User: What surface of the target does the binder cover? The target is a metal-binding protein from Gammaproteobacteria, and these are the two starting chains.
Target: MNIRIKAWIFIGLISSYTTQSMAEVSMTVYKTPSCGCCQKWVDHLTENGIQTNVIALSDLAPIKSKHGVQGRYRSCHTGLVATEYSEGKHYIFEGHIPAKYVEAFLANPPAGAFGLSVPGMPVGSPGMEVGDRLDYYQVLQLNEDGSSSVYAHVNQ
Starting binder: DYYYDDSPRARRVLRLLREAYRRLGYSDDDARRLAAAIYDAYKNNGISRRSLYDLARDAGLPRSSRRDVIRAAQ

Co-folded model of the target and the binder:
Amino acid sequence: MNIRIKAWIFIGLISSYTTQSMAEVSMTVYKTPSCGCCQKWVDHLTENGIQTNVIALSDLAPIKSKHGVQGRYRSCHTGLVATEYSEGKHYIFEGHIPAKYVEAFLANPPAGAFGLSVPGMPVGSPGMEVGDRLDYYQVLQLNEDGSSSVYAHVNQ
Amino acid sequence: DYYYDDSPRARRVLRLLREAYRRLGYSDDDARRLAAAIYDAYKNNGISRRSLYDLARDAGLPRSSRRDVIRAAQ
């Protein structure tokens, strides 16, 4: 009789422990106040389990320059995820990146990479939906040495 | 707080971007909205001038119009 009571307590503790051991990814997203497609991208992230904290700014150039986002890689918004390894260091997610690539990058960051970019505003990318149109675009890996490489091809 | 650019340069770039989207097969309403969105992204340091040029090129705008996008988007 007493052994069954102790077993139920262990089961309850295991369940509580497992639900509280997971830390969710939180991204700070800088966008202009009126950017509707940026907000749709934010919604795409939250629908895919990425928590967001939105900061509205009228000029994003200083944040992009601070974090090394060169002009050719820029989009309409900039996402930042704090790293555990360096004070003030962030992984950068520039533009309308599908959530699955954000998650894949964070799960296994390539050596020497500081983030991902979808330059511009490709139609069909998350937040840029216009009818059923799906344009081809690349997700670029951004490297600390200033180079980039193709991380993924979308709608190829 | 909101930046608003109503200059002749801004109007010219918006016309060219709208025409680019129309040539890519978008409705006039969608082309107008997309042109406004991408121009706002450029003016507020979202995207580079290169992205506007590439749009104009891919849409098949004349070379002079492509150069006008770059010059007018300064």

Advisor: It covers a mixed patch. The target's Val123, Val130 and Met121 offer greasy side chains, Arg133 brings positive charge, and Leu60, Gly71 and Ser75 expose backbone that can hydrogen-bond. The binder meets this mainly with its second helix and the loops on either side. Structures and outcomes here are all calculated; none is a laboratory measurement.

User: Take a mutant with three substitutions: tyrosine 26 to leucine, isoleucine 47 to alanine and serine 51 to glycine. What happens?

Advisor: In the starting design, loop residue Tyr26 lies against the target's Val123, Val130 and Arg133 and hydrogen-bonds to Arg133. Ile47, in the loop after helix 2, sits on Ser75 and Gly120 and pairs backbone to backbone with Ser75. Ser51 only grazes Gly120. Predicted binding is far weaker, and the model no longer places the binder reliably, so there are no new contacts to read. One likely factor is that leucine cannot replace tyrosine's hydrogen bond. The starting design remains the best.

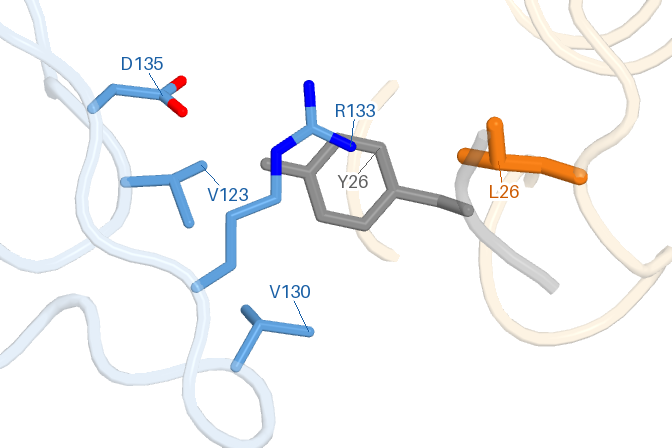
Tyrosine 26 to leucine, with the old side chain gray, the new one orange and the target's Val123, Val130, Arg133 and Asp135 blue. Each close-up shows one of several predicted models, with close polar atoms joined by dashes; the text counts only contacts that most of the models share.

User: Now keep Tyr26 and work on helix 2: leucine 34 to methionine and isoleucine 38 to valine, plus serine 51 to lysine.

Advisor: Leu34 rests on the target's Val123 and Val130, Ile38 on Met121, and Ser51 is again marginal. The mutant ranks far worse, without a dependable placement. The first two substitutions keep greasy side chains, so loss of polarity match is not the explanation; the contacts don't say which change matters. Nothing is carried forward.

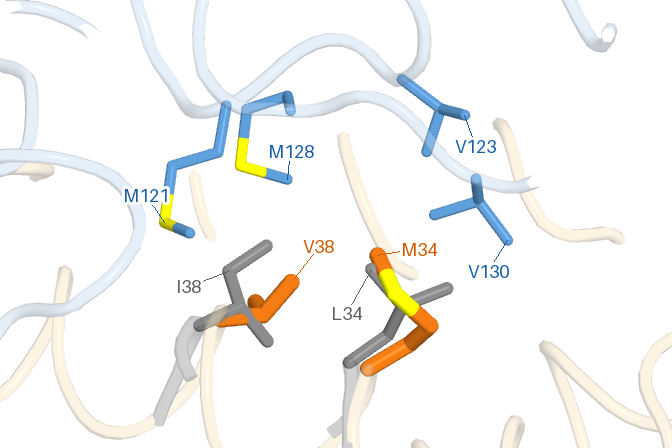
Leucine 34 to methionine and isoleucine 38 to valine near the target's Met121, Val123, Met128 and Val130, laid onto the earlier pose.

User: What about aspartate 30 to isoleucine, isoleucine 38 to glycine and glycine 46 to threonine?

Advisor: Asp30, early in helix 2, touches the target's Val130, and Ile38 covers Met121. Gly46, in the following loop, passes close to Lys64, Arg74, Ser75, Cys76 and Glu94 without settling on any. Predicted affinity falls a long way, and the bound arrangement becomes uncertain. Glycine has no side chain to cover Met121, which probably contributes, but three changes arrive together. The starting design stands.

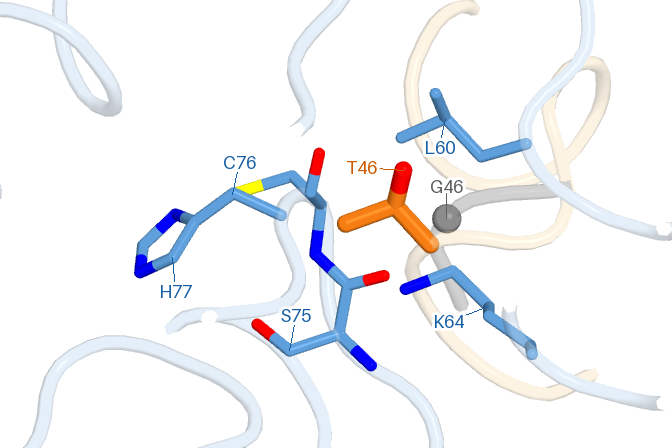
Glycine 46 to threonine beside the target's Leu60, Lys64, Ser75, Cys76 and His77, laid onto the earlier pose.

User: Try glycine 25 to tyrosine, leucine 34 to valine and isoleucine 38 to alanine.

Advisor: Gly25, in the loop before helix 2, brushes the target's Arg133; Leu34 and Ile38 hold the greasy contacts with Val123, Val130 and Met121. By the score this mutant is much inferior, and its pose can't be trusted. Valine and alanine are both smaller than what they replace, so a thinner greasy contact is a plausible reason. The best design so far is unchanged.

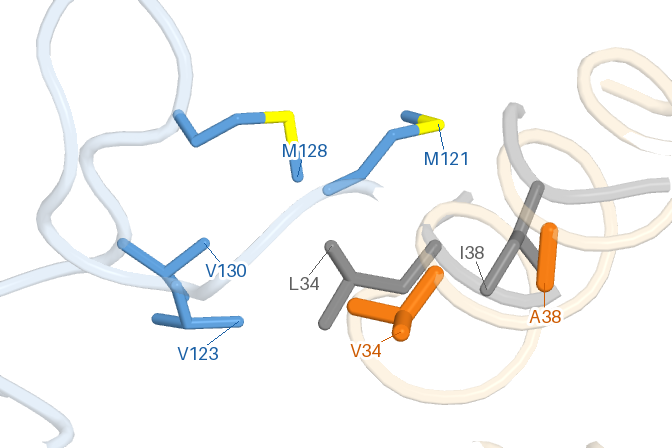
Leucine 34 to valine and isoleucine 38 to alanine near the target's Met121, Val123, Met128 and Val130, laid onto the earlier pose.

User: And tyrosine 26 to leucine again, now with isoleucine 47 to glycine and serine 48 to aspartate?

Advisor: Tyr26 and Ile47 have the roles already described. Ser48, next in the loop, uses its side chain to hydrogen-bond to the backbone of the target's Gly71. Predicted binding is again greatly reduced, with no clear docking. Leucine's missing hydrogen bond may matter here too, though Ile47 is also altered in both mutants with Leu26, so the two effects can't be separated. The starting residues stay.

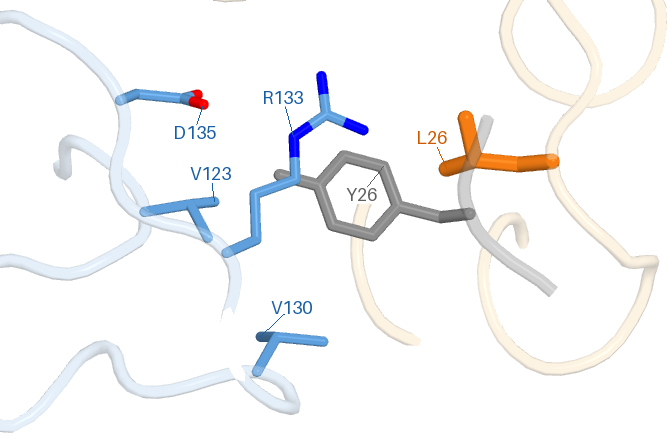
Tyrosine 26 to leucine near the target's Val123, Val130, Arg133 and Asp135, laid onto the earlier pose.

User: Consider leucine 24 to phenylalanine, leucine 34 to methionine and alanine 37 to valine.

Advisor: Leu24, at the end of helix 1, gives a backbone hydrogen bond to the target's Arg133. Leu34 packs as before, and Ala37 lightly meets Met121. The mutant ranks far worse and loses its well-defined position. All three new side chains are still greasy, and the old contacts don't explain the size of the drop. None of the three is kept.

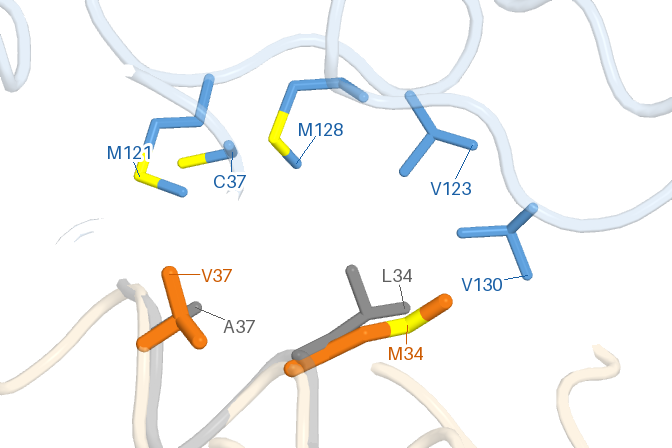
Leucine 34 to methionine and alanine 37 to valine near the target's Cys37, Met121, Val123, Met128 and Val130, laid onto the earlier pose.

User: What if the substitutions are arginine 33 to phenylalanine, aspartate 40 to glutamate and leucine 55 to tryptophan?

Advisor: Arg33 in helix 2 and Leu55 in helix 3 have no steady contact with the target, while Asp40 grazes Thr32 and Ser34. Predicted binding is far stronger, so all three substitutions are carried forward. The binder shifts on the surface. Phe33 now lies on Cys37, Met128 and Val130; Trp55 covers Arg74, Ser75, Gly120 and Met121; Glu40 hydrogen-bonds to Thr32 and Ser34. Asn45 also gains a hydrogen bond to Lys64, while Leu24 loses its bond to Arg133. The broad aromatic side chains likely help by covering more surface, but the three effects aren't separated.

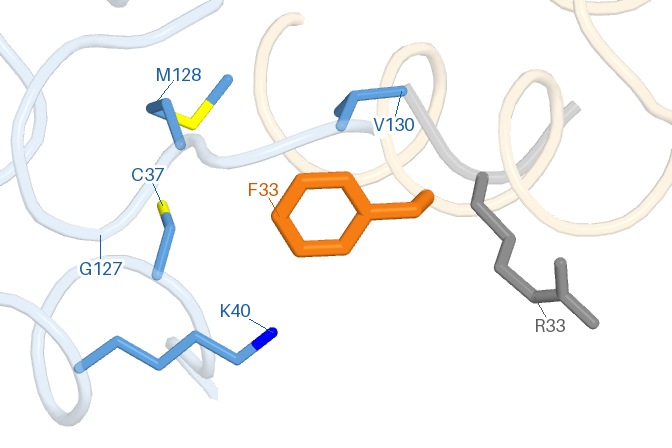
Arginine 33 to phenylalanine near the target's Cys37, Lys40, Gly127, Met128 and Val130.

User: Starting from that design, take glutamate 40 to leucine, asparagine 45 to leucine and glycine 46 to methionine.

Advisor: Glu40 has the hydrogen bonds just described. Asn45 packs on the target's Leu60, Lys64 and Cys76, bonds to Lys64 through its side chain and to Arg74 through its backbone; Gly46 also bonds to Arg74 through its backbone. Predicted affinity drops sharply, and the model can't settle on a pose. Leucine can't make the side-chain hydrogen bonds of glutamate or asparagine, a likely part of the loss. The best design so far keeps its residues.

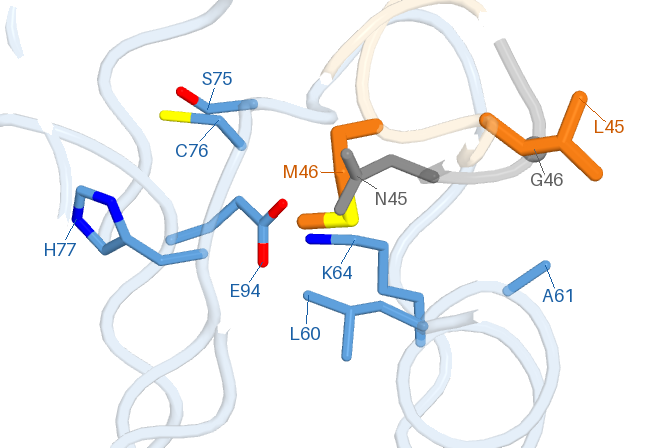
Asparagine 45 to leucine and glycine 46 to methionine near the target's Leu60, Ala61, Lys64, Ser75, Cys76, His77 and Glu94, laid onto the earlier pose.

User: How about asparagine 44 to glutamine, asparagine 45 to tryptophan and tryptophan 55 to histidine?

Advisor: Asn44, near the end of helix 2, packs on the target's Thr32 and pairs backbone to backbone with Leu60. Asn45 and Trp55 have the contacts given above. This mutant is far inferior by the score, and its placement is unreliable. Histidine is smaller and more polar than tryptophan, so it may cover Met121 less well, but the other two changes could be just as important. No substitution is retained.

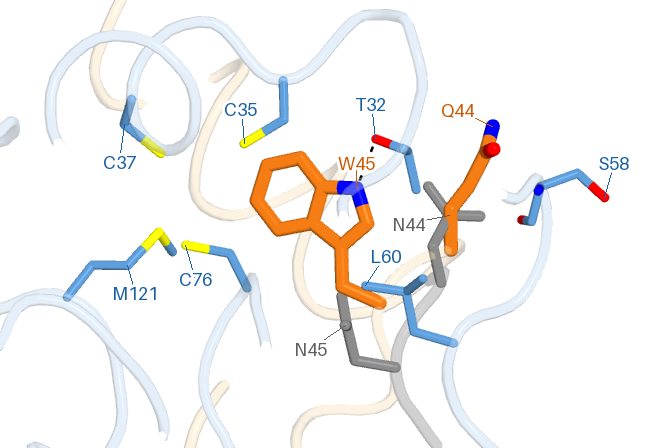
Asparagine 44 to glutamine and asparagine 45 to tryptophan near the target's Thr32, Cys35, Cys37, Ser58, Leu60, Cys76 and Met121.

User: Then tyrosine 3 to valine, leucine 34 to aspartate and asparagine 44 to methionine?

Advisor: Tyr3, near the start of the chain, skims the target's Ser34. Leu34 now packs on Val130 alone, and Asn44 is as before. Predicted binding is much weaker, with no convincing bound structure. A charged aspartate facing greasy Val130 is a probable cost, though not an isolated one. Leu34 and its neighbors stay.

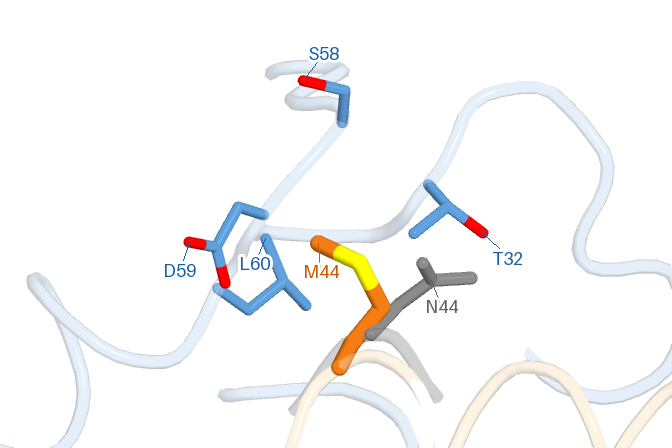
Asparagine 44 to methionine near the target's Thr32, Ser58, Asp59 and Leu60, laid onto the earlier pose.

User: Next, phenylalanine 33 to glutamine, asparagine 45 to methionine and alanine 59 to asparagine.

Advisor: Phe33 covers the target's Cys37, Met128 and Val130, Asn45 serves Lys64 and Arg74, and Ala59 in helix 3 comes near Arg133. The mutant ranks far below the best design so far, and its pose is lost to doubt. Polar glutamine is probably a poorer match for Met128 and Val130, while methionine can't supply asparagine's hydrogen bond. The design is left as it was.

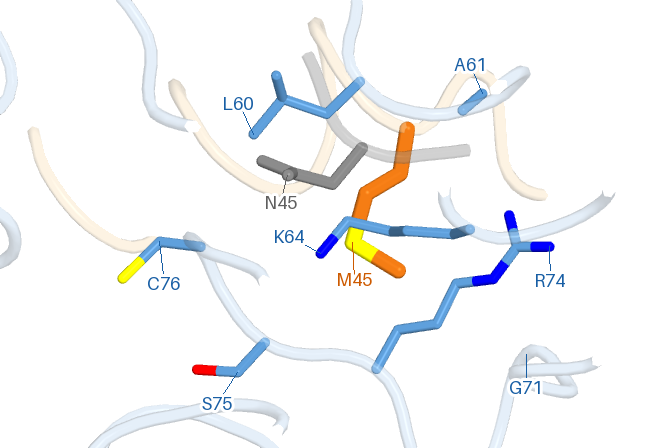
Asparagine 45 to methionine near the target's Leu60, Ala61, Lys64, Gly71, Arg74, Ser75 and Cys76.

User: What do aspartate 30 to glutamate, alanine 36 to serine and aspartate 58 to phenylalanine do?

Advisor: Asp30 touches the target's Val130; Ala36 and Asp58 have no steady contact. Predicted binding is improved, plainly though less dramatically than with the aromatic pair, and all three substitutions are carried forward. Glu30 still packs on Val130, and the other two still don't touch the target. Elsewhere, Leu24 and Gly25 gain backbone hydrogen bonds to Arg133, while Ala37 leaves Met128. Those bonds may account for the gain, but the contacts don't show which substitution brings them.

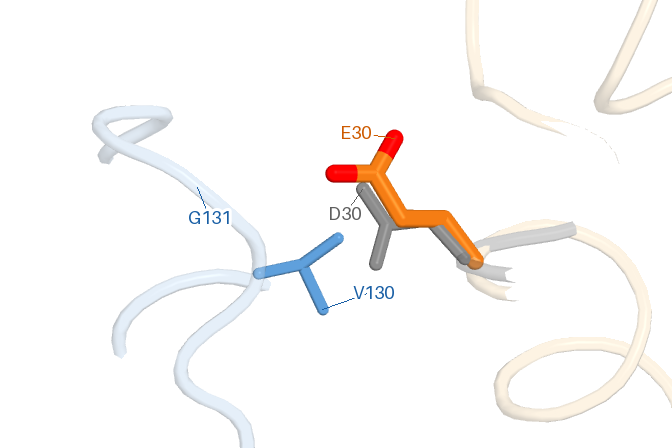
Aspartate 30 to glutamate beside the target's Val130 and Gly131.

User: From there, take alanine 10 to glycine, glutamate 30 back to aspartate and serine 65 to aspartate.

Advisor: Ala10 in helix 1 and Ser65 in helix 4 don't steadily touch the target; Glu30 packs on Val130. Predicted affinity falls far, although the binder still has a readable pose. Asp30 keeps the Val130 contact, but Gly25 loses its backbone bond to Arg133. Glycine also tends to loosen a helix, which may add to the loss. Glu30 and the rest remain.

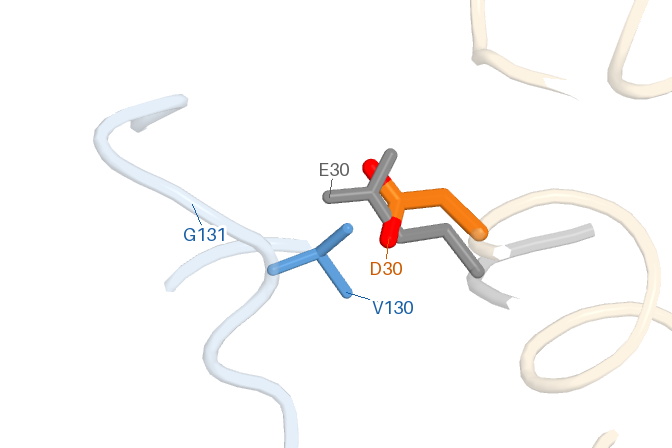
Glutamate 30 to aspartate beside the target's Val130 and Gly131.

User: Does glutamate 30 to aspartate fare differently alongside isoleucine 38 to phenylalanine and isoleucine 47 to valine?

Advisor: Ile38 still covers the target's Met121, and Ile47 now packs on Arg74. The result is far inferior by the score. Asp30 and Phe38 hold their contacts, yet Val47 barely reaches Arg74, and Gly25 again loses its bond to Arg133. Valine's smaller side chain probably explains the thinner contact at 47, not necessarily the whole drop. The best design so far is unchanged.

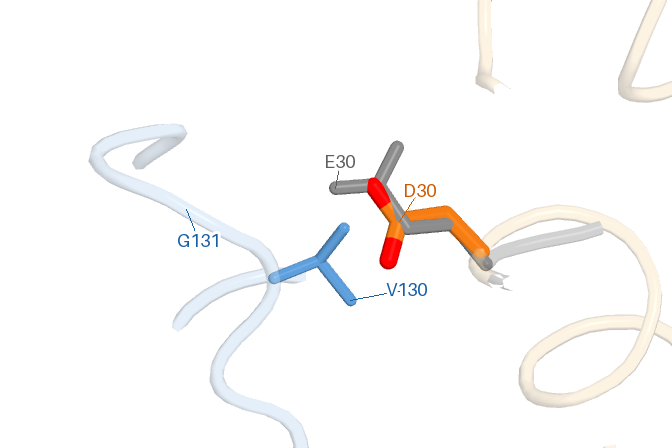
Glutamate 30 to aspartate beside the target's Val130 and Gly131.

User: And tyrosine 3 to arginine, phenylalanine 33 to alanine and leucine 34 to methionine?

Advisor: Tyr3 is peripheral, near the target's Ser34; Phe33 covers Cys37, Met128 and Val130; Leu34 adds to the Val130 contact. Predicted binding is drastically reduced, and no pose stands out. Alanine is too small to cover what phenylalanine covers, a likely contributor. Phe33 and Leu34 are kept.

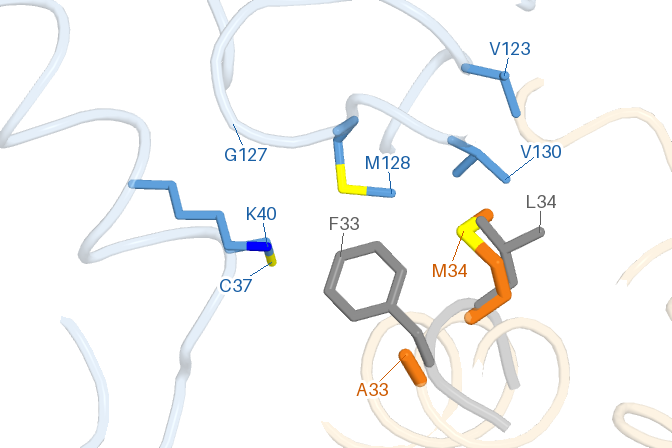
Phenylalanine 33 to alanine and leucine 34 to methionine near the target's Cys37, Lys40, Val123, Gly127, Met128 and Val130.

User: Suppose Glu30 stays, with isoleucine 38 to phenylalanine, isoleucine 47 to valine and serine 65 to aspartate.

Advisor: Ile38 sits on the target's Met121, Ile47 on Arg74, and Ser65 is away from the interface. The mutant ranks far worse. Phe38 keeps Met121 and Trp55 picks up Arg74, but Val47 only grazes Arg74 and Gly25's bond to Arg133 is gone. The pair at 38 and 47 now does badly with either Asp30 or Glu30, which makes it suspect without saying which half is to blame. Neither is adopted.

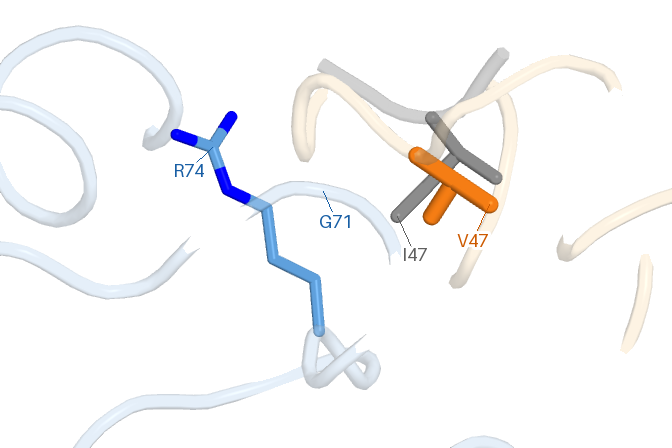
Isoleucine 47 to valine near the target's Gly71 and Arg74.

User: What about phenylalanine 33 to asparagine, glutamate 40 to aspartate and alanine 41 to serine?

Advisor: Phe33 has its greasy contacts, Glu40 now just brushes the target's Ser34, and Ala41 in helix 2 packs on Cys76 and Met121. Predicted binding is far weaker. Asn33 has no steady contact, Ser41 keeps only Cys76, Leu34 comes off Val130, and Gly25 loses Arg133. Small, polar asparagine is likely a poor substitute at this greasy spot. The substitutions are dropped.

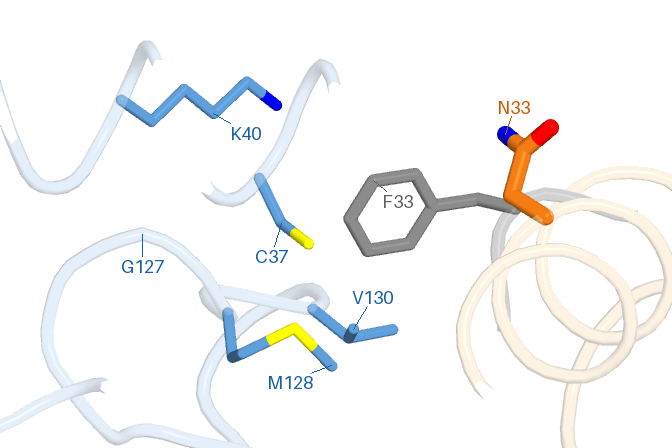
Phenylalanine 33 to asparagine near the target's Cys37, Lys40, Gly127, Met128 and Val130.

User: Which design stands at the end, and how does it differ from the start?

Advisor: The best overall is the mutant carrying Glu30, Phe33, Ser36, Glu40, Trp55 and Phe58, predicted to bind far better than the starting design.
Final binder: DYYYDDSPRARRVLRLLREAYRRLGYSDDEARFLASAIYEAYKNNGISRRSLYDWARFAGLPRSSRRDVIRAAQ

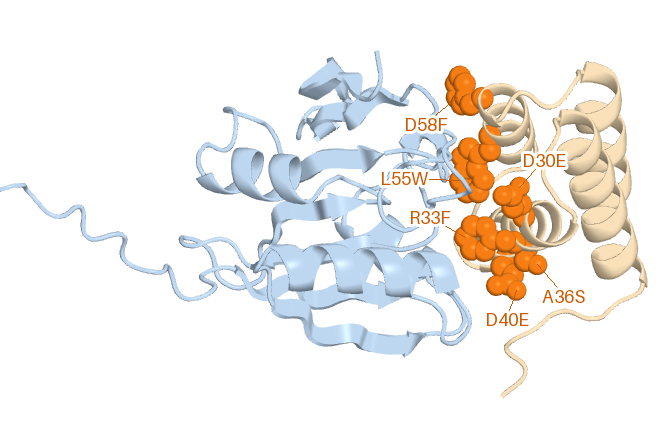
The whole final complex, with the target pale blue, the binder pale orange and the side chains that differ from the start as orange spheres.

User: So what does this target want from a binder?

Advisor: The predictions favor a greasy helix 2 against the target's Met121, Met128 and Val130. Phenylalanine is favored at 33, where glutamine, alanine and asparagine all accompany large losses. Leucine at 34 and isoleucine at 38 are best kept: every replacement tried there, smaller, larger or charged, sits in a losing mutant. Tryptophan at 55 suits Ser75, Gly120 and Met121.

The loop after helix 2 needs a different chemistry. Asparagine at 45 can hydrogen-bond to Lys64, which leucine, tryptophan and methionine cannot do through their side chains in the same way. Asn44, Gly46 and Ile47 also look worth preserving. At the other edge, Tyr26 meets Val130 and Arg133, while the backbones of Leu24 and Gly25 bond to Arg133; the mutants that keep a readable pose but lose Gly25's bond all rank far worse.

What to avoid is polar or undersized residues at 33, charge at 34, and greasy replacements at 45. Since substitutions always come in threes, these are expected preferences, not proven single effects.